Mutations in a minibinder designed against a phage tail terminator

Target, the tail terminator from Caudoviricetes: MIDANTLCFPNNVVDFLAIALEGIDPDSRIKKRPIADTDDTQTIAVFPVAWSPNNDSMEMQGRRNEPTLQRYVIMAQSFIADMDEERGIRAHSLLAARVRHTLYRGEAVALNLPTLKVTFEDTAGSVEERVARWGITGQDYMNNQVPSTGKNLFLSTTEIFVETEFV

Starting minibinder, 72 residues: MPRPKRSRREERENRRLFFRFLYQQQMNELMGVPSGLTAEDIVANYGESLREGLSFEEMKRRYEELMRRARQ

This is the structural model for those sequences.
């Protein structure tokens, strides 16, 4: 019996990352979609944003008559809403740093994301999609103020790539 | 008839432009600033740029035109 979610590699990455990020800050709401409102003053969101056949990492693959790697891009957003600008900046910088640290240096992610896999079973046998490489390409900050209320909004985005191969 | 091939650097730049517009539009909506340009419009424009092989400048002009129309 195959769970539909287990057949979708980016959903598995998002689910894994959401759990890892929930553990770093119990006060943050975790969402698996882009942030869409300011009702929660502290939110982390994780969602897939792109897929492509990946030819950038062909060095290992080109030596062995192997298929093109799959490249997924996952985004993690960190959001703070605060009436106090200085407090908001500092809280947001800290939240963004915790997200960045967890994704880049966190032992749970570093040890376990590379083992993430999705297996398909058919009449010819098993086919497995698994992580070949992953990393963080950057983290960007954005802040604005709501004109009608003066509430400050702080948003950061952390771009994660995950490259997979079929085995 | 063959579509022009973009370099890896151009692809990264176009993706960066796409995310810049996408997240600024997300922020505008959170602020309640009037906007007719949706995330769907931005995503559709990016998809078209991939299919058509648009340069960074062509993509930028399309985003700016979409924003202009949305404000009318």
């Amino acid at each position: 019996m195959i769970d539909a979610n287990t057949l979708c590699f980016p959903n598995n990455v998002v689910d894994f990352l959401a759990i890892a990020l929930e553990g770093i800050d119990p006060d943050s709401r975790i969402k698996k979609r882009p942030i869409a409102d300011t009702d929660d003053t502290q939110t982390i969101a994780v969602f897939p944003v792109a897929w492509s056949p990946n030819n950038d990492s062909m060095e290992m693959q080109g030596r062995r008559n192997e298929p093109t790697l799959q490249r997924y891009v996952i985004m993690a957003q960190s959001f703070i809403a605060d009436m106090d600008e200085e407090r908001g900046i500092r809280a947001h910088s800290l939240l963004a740093a915790r997200v960045r640290h967890t994704l880049y240096r966190g032992e749970a992610v570093a040890l376990n994301l590379p083992t993430l896999k999705v297996t398909f079973e058919d009449t010819a046998g098993s086919v497995e999609e698994r992580v070949a490489r992953w990393g963080i390409t950057g983290q960007d900050y954005m802040n604005n103020q709501v004109p009608s209320t003066g509430k400050n909004l702080f948003l950061s985005t952390t771009e994660i790539f995950v490259e997979t191969e079929f085995v | 008839m063959p579509r022009p091939k973009r370099s890896r650097r151009e692809e990264r730049e176009n993706r960066r432009l796409f995310f810049r517009f996408l997240y600024q539009q997300q922020m505008n909506e959170l602020m309640g600033v009037p906007s007719g340009l949706t995330a769907e419009d931005i995503v559709a424009n990016y998809g078209e740029s991939l299919r058509e092989g648009l340069s960074f400048e062509e993509m930028k002009r399309r985003y700016e035109e979409l924003m202009r129309r949305a404000r009318q």

The site lay mainly on target strands, where hydrophobic residues (F47, V49, V73, M75, F79, M142, L155) sat among polar ones (Q77, D140, N144, T157, E159), and extended onto the target loop R33 to T38. All structures and effects on binding were computed rather than measured. Each variant was made from and compared with the incumbent, the best design so far. Residues belong to the binder unless assigned to the target.

R20H+Q24W+M31A+E40D improved predicted binding and became the incumbent. The starting design had no reliable placement, whereas helix 1 now rested H20 and W24 on target M142, and A31 on target N144 and V146. D40, in helix 2, made no lasting contact. No single mutation could be credited.

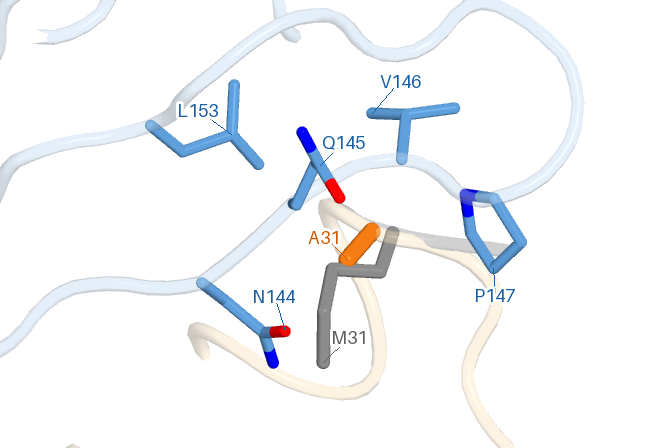
M31A is shown with the old side chain in gray, the new one in orange, and target residues including N144, V146 and P147 in blue. Only one of the repeated predictions is pictured each time, with dashes for its possible hydrogen bonds; the text goes by what most predictions agree on, which may be fewer bonds.

Y23N+M59S reduced predicted binding. Y23 in helix 1 had covered target M75, M142 and T157, while M59 in helix 3 lay outside the interface. The variant could not be placed reliably, so the contacts did not reveal the cause.

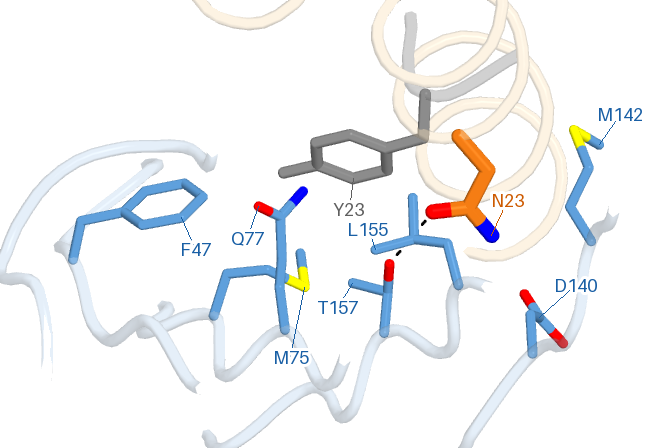
Y23N is shown with target M75, M142 and T157.

With R8V+F19L+A31G+V33N, predicted affinity fell sharply, and no dependable complex emerged. In helix 1, R8 had bonded to target N54 and D56, F19 had lain against target V49 and M75, and A31 against target N144 and V146. Loop residue V33 had touched target P147. Lost packing, a lost salt bridge or a helix loosened by glycine could each have contributed.

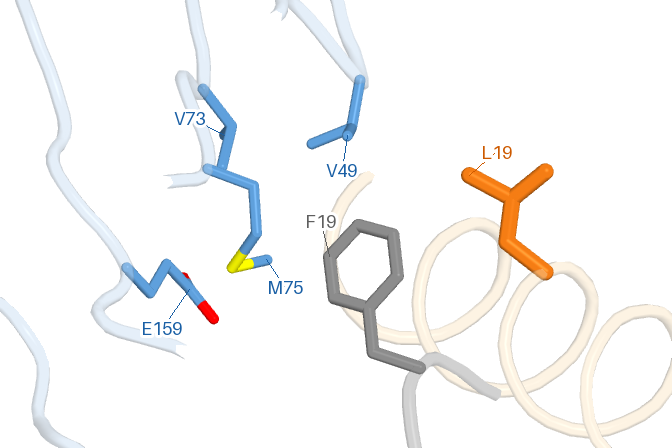
F19L is overlaid on the earlier pose beside target V49, V73, M75 and E159.

L17Q+Y23N+W24Q had a positive predicted effect and was carried forward. N23 kept contact with target M142 and T157 and added a hydrogen bond to the latter, as suits an amide beside a hydroxyl. The restored Q24 still met target M142, and position 17 stayed off the interface. The binder also shifted, moving F19 from target V49 onto target G138, Q139 and D140, drawing R15 away from the like charge of target R71, and breaking the hydrogen bond from N28 to target N144. Given the earlier result with Y23N, its value may have depended on the accompanying mutations.

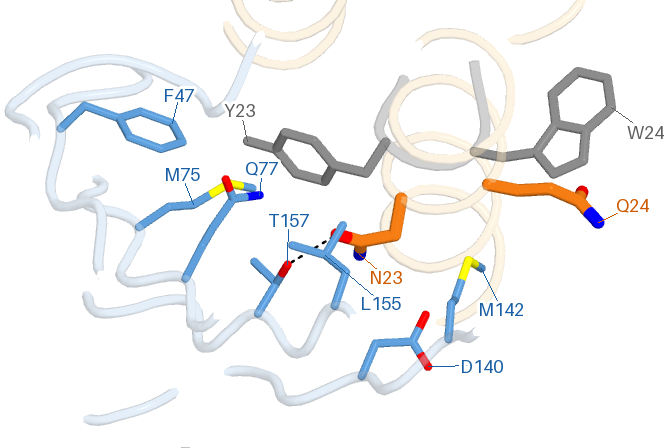
Y23N and W24Q are shown with target M75, D140, M142 and T157.

R15K+H20F+N28D, all in helix 1, greatly reduced predicted binding and left the placement uncertain. R15 had formed a salt bridge with target E159, H20 had hydrogen-bonded to target D140 while lying on target M142, and N28 had grazed target N144. Phenylalanine cannot replace histidine's hydrogen bond, which may explain part of the loss.

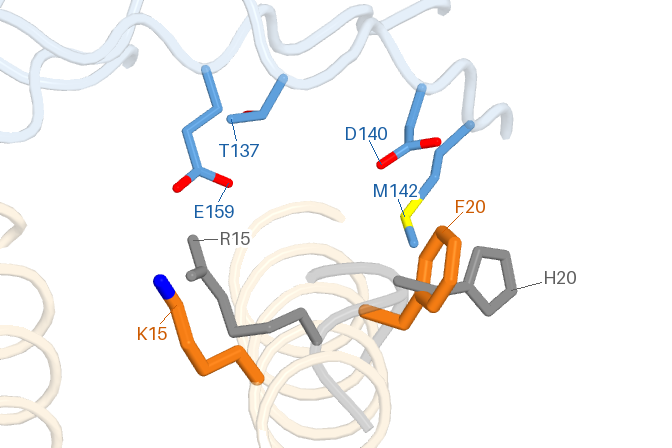
H20F and R15K are shown with target T137, D140, M142 and E159.

The predicted effect of N23G+A31K+A39L+R51G was strongly negative, with no clear binding mode. Glycine removed the side chains that had reached target T157 from position 23 and target W51 and P53 from position 51 in helix 2. A31 and A39 had sat against target N144 and A36, respectively, where larger residues may have fitted less easily.

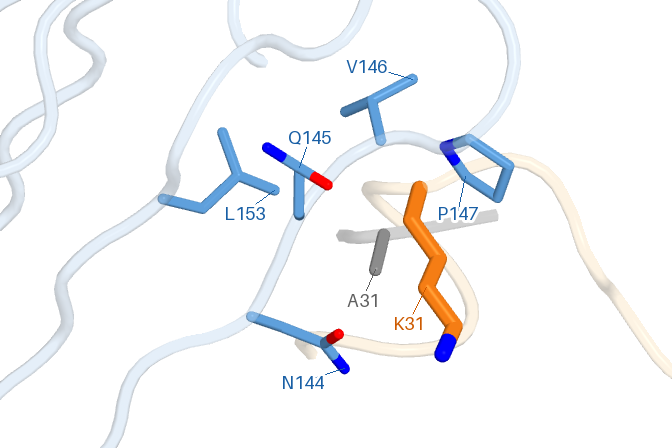
A31K is shown with target N144, V146 and P147.

Predicted affinity for R15H+A31L+V43D+L50W fell steeply, and the variant lacked a reliable placement. In helix 2, V43 had nestled against target P34, F47 and V49, a nonpolar patch where aspartate would probably be costly to bury. The other mutations altered the partners of target E159, N144 and V73, so the cause was not isolated.

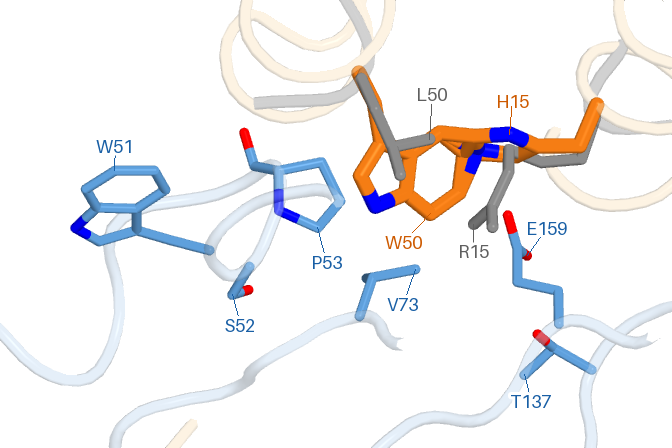
L50W and R15H are overlaid on the earlier pose near target W51, V73 and E159.

R15F+L22I+Y46K had a large negative predicted effect, and the complex was poorly defined. Y46 in helix 2 had laid its ring on target V49 and M75 and hydrogen-bonded to target E159, which also paired with R15. L22 had touched target M75. Lysine could complement the acid but would likely be a poor substitute for the ring.

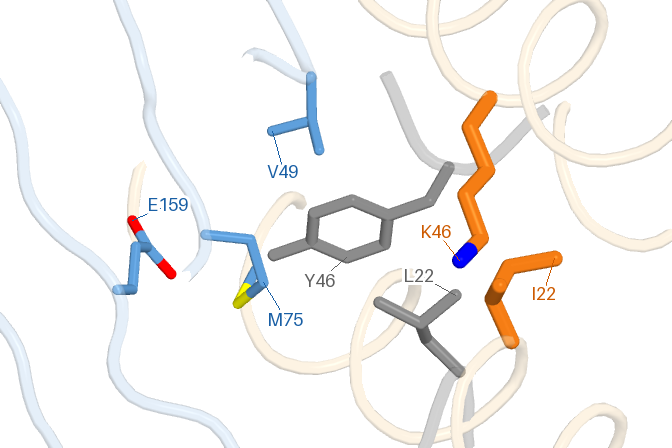
Y46K and L22I are shown with target V49, M75 and E159.

For N23K+L30Y+R51I, predicted binding was much reduced, with no convincing placement. L30, late in helix 1, had fitted between target I35, A36, D37 and F79, a niche perhaps ill suited to a larger, more polar tyrosine. The N23 amide that bonded to target T157 was also replaced, as was the arginine on target W51 and P53.

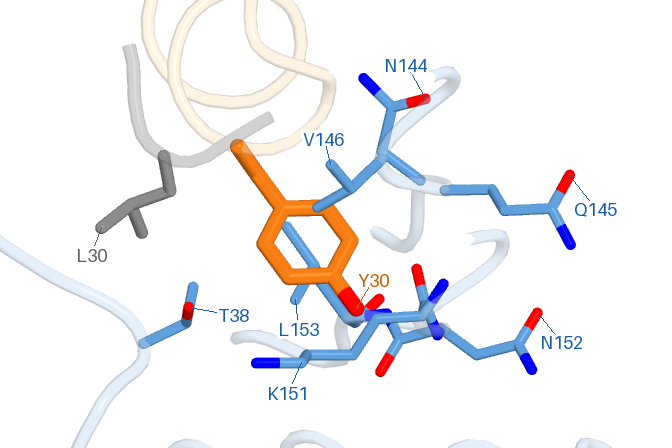
L30Y is overlaid on the earlier pose near target T38, V146 and L153.

R15K+D40E+L50Q lowered predicted affinity. K15 lost the salt bridge to target E159 and lay near the positive target R71. Q50 only brushed target V73 and E159, whereas leucine had rested on the valine. Although E40 met target P34 more fully, packing was lost between A39 and target A36 and between Y46 and target E159. Poorer charge pairing and hydrophobic contact plausibly outweighed the gain.

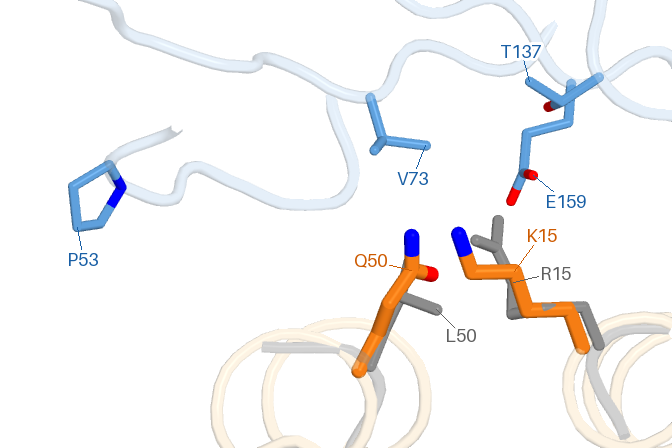
L50Q and R15K are shown with target P53, V73, T137 and E159.

F19P+A39I+D40E reduced predicted binding severely and gave no trustworthy complex. F19 had spanned target M75, G138 to D140, T157 and E159, while A39 had met target A36 and D40 had skimmed target P34. Proline removed that broad aromatic surface and, lacking a backbone amide hydrogen, probably disturbed helix 1.

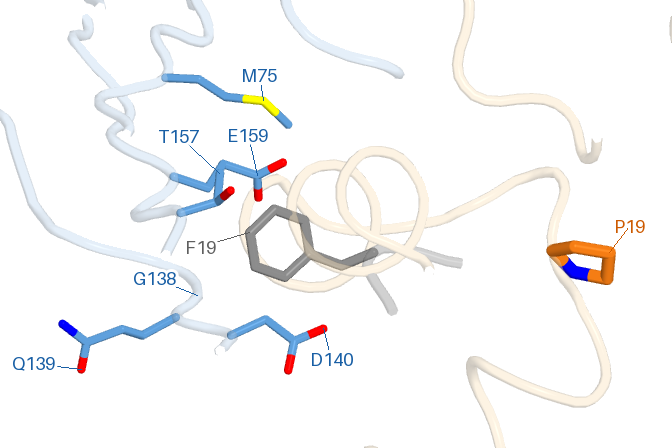
F19P is overlaid on the earlier pose with target M75, D140, T157 and E159.

With M27R+A31L+R51S+E52M, the predicted effect was strongly negative and the placement unresolved. M27 had lain across target M142 to N144 and L153 to L155, a largely nonpolar surface likely to favor flexible methionine over charged arginine. A31 had touched target N144 and R51 had met target W51 and P53, so their replacement may also have mattered. E52 had no stable partner.

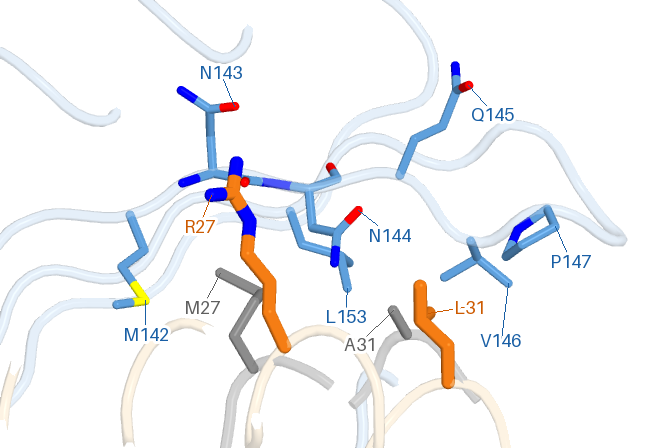
M27R and A31L are overlaid on the earlier pose beside target M142, N144 and L153.

With F18L+M59S, predicted affinity rose sharply, and the variant became the incumbent. Neither position 18 in helix 1 nor position 59 in helix 3 held a steady target contact before or after, so the contacts did not explain the gain. An effect on the binder's own fold was possible.

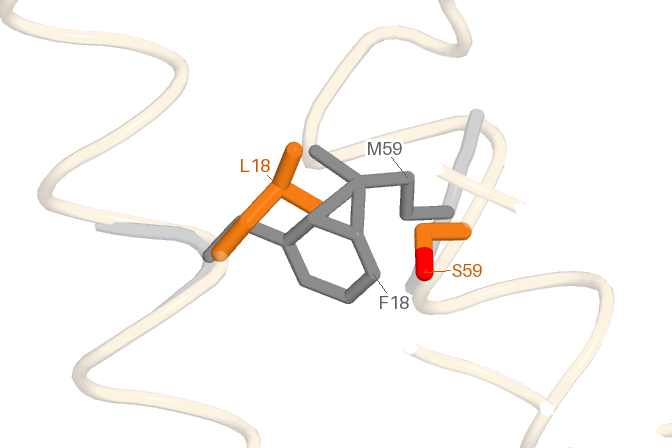
F18L and M59S are shown with no target residue near enough to draw.

R15I+F19M+D40S+L50A had a negative predicted effect. I15 met target T137 instead of pairing with target E159, and S40 gave up the salt bridge that D40 by then made to target R33. M19 kept most of the ring's partners but lost target M75, A50 fell short of target V73, and A31 left target N144. A new hydrogen bond from N23 to target D140 apparently did not compensate.

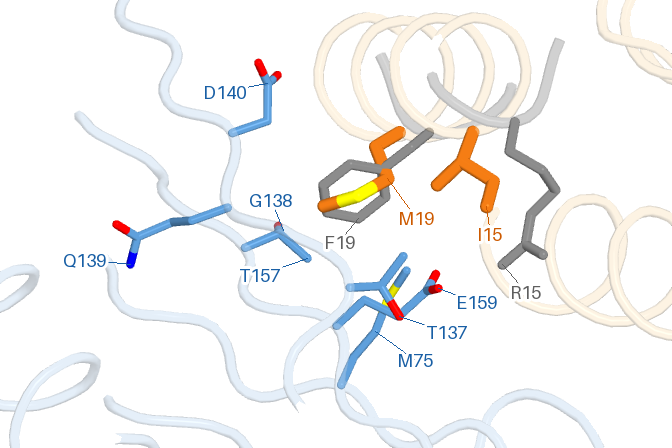
F19M and R15I are shown with target M75, T137, D140 and E159.

N23D+Q24M+A39M+Y46F greatly reduced predicted binding. D23 still bonded to target T157 but brought a negative charge close to target D140. F46 stayed on target V49 and M75 but, without a hydroxyl, lost the hydrogen bond to target E159. The methionines retained the earlier contacts, with M39 adding target I35, while L50 gained target A50 and L22 left target M75. With packing largely preserved, the polar changes seemed the likelier causes.

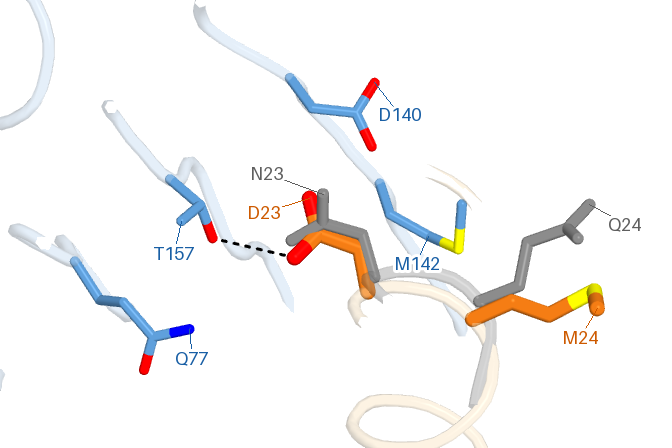
N23D and Q24M are shown with target Q77, D140, M142 and T157.

F19S+L30S+R51F had a strongly negative predicted effect and left the binding mode in doubt. Small polar serines probably could not replace the broad packing of F19 across the target strands, or that of L30 on target I35 to D37 and F79. R51 had only grazed target W51 and S52, so its replacement seemed a less likely cause.

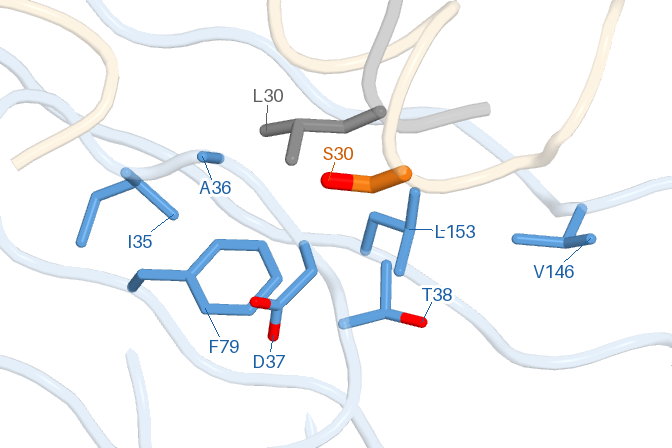
L30S is overlaid on the earlier pose with target I35, A36, D37 and F79.

S7T+L22A+E29L+M67E improved predicted binding and was kept. Shortening residue 22 in helix 1 removed its contact with target M75, suggesting that this contact was dispensable, and N23 regained packing against target T157. Positions 7 (loop), 29 (helix 1) and 67 (helix 3) remained off the interface, and the source of the gain was unclear.

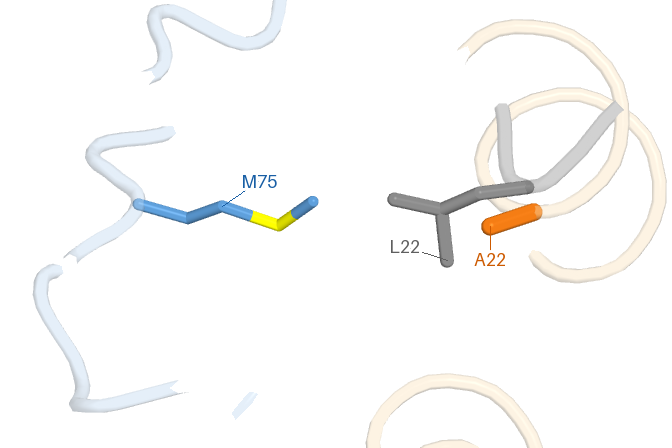
L22A is shown with target M75.

With L30Y+Y46W, predicted affinity fell steeply. Y30 gained a hydrogen bond to the backbone of target I35 but lost target D37 and T38. W46 remained on target V49 and M75 without engaging target E159. Elsewhere, Q26 left target L155, D40 lost its salt bridge to target R33, and R15 approached target R71, suggesting that the larger rings unsettled the wider interface.

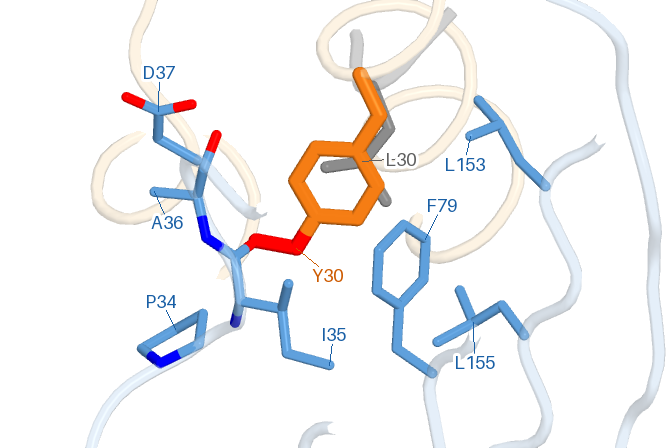
L30Y is shown with target I35, A36, D37 and F79.

The best design overall was the incumbent produced by S7T+L22A+E29L+M67E: MPRPKRTRREERENRRQLFHFANQQQMNLLAGVPSGLTADDIVANYGESLREGLSFEESKRRYEELERRARQ

Relative to the start, it carried S7T+L17Q+F18L+R20H+L22A+Y23N+E29L+M31A+E40D+M59S+M67E, and its predicted binding was greatly improved. It formed a well-defined predicted interface through helices 1 and 2.

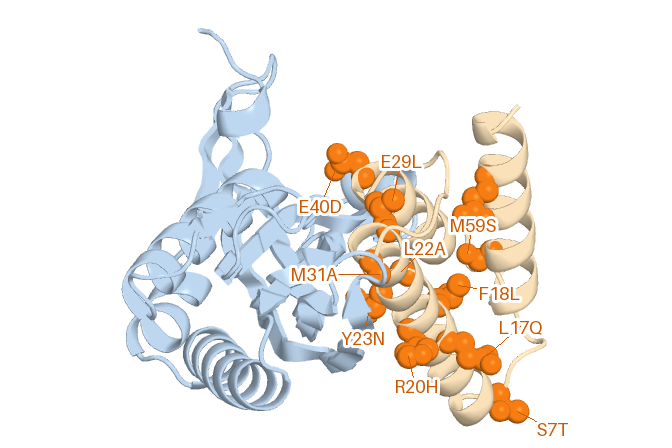
The final complex is shown with the target in pale blue, the binder in pale orange and side chains differing from the start as orange spheres.

In helix 1, the predictions favored aromatic F19 across the target strands, flexible M27 between target M142 and L155, aliphatic L30 against the target loop and target F79, and small A31 at target N144. These were joined by hydrogen bonds from H20 to target D140, neutral N23 to target T157, and Q26 to target Q77 and the backbone of target I35. In helix 2, they favored acidic D40 near target R33, hydrophobic V43 and L50 on target F47 and V73, respectively, and Y46 with its ring on target V49 and M75 and its hydroxyl at target E159. They disfavored variants that put charge at positions 23, 27 or 43, enlarged residue 30 or 31, or replaced R15, F19 or Y46, although each of these changes was tested only alongside others.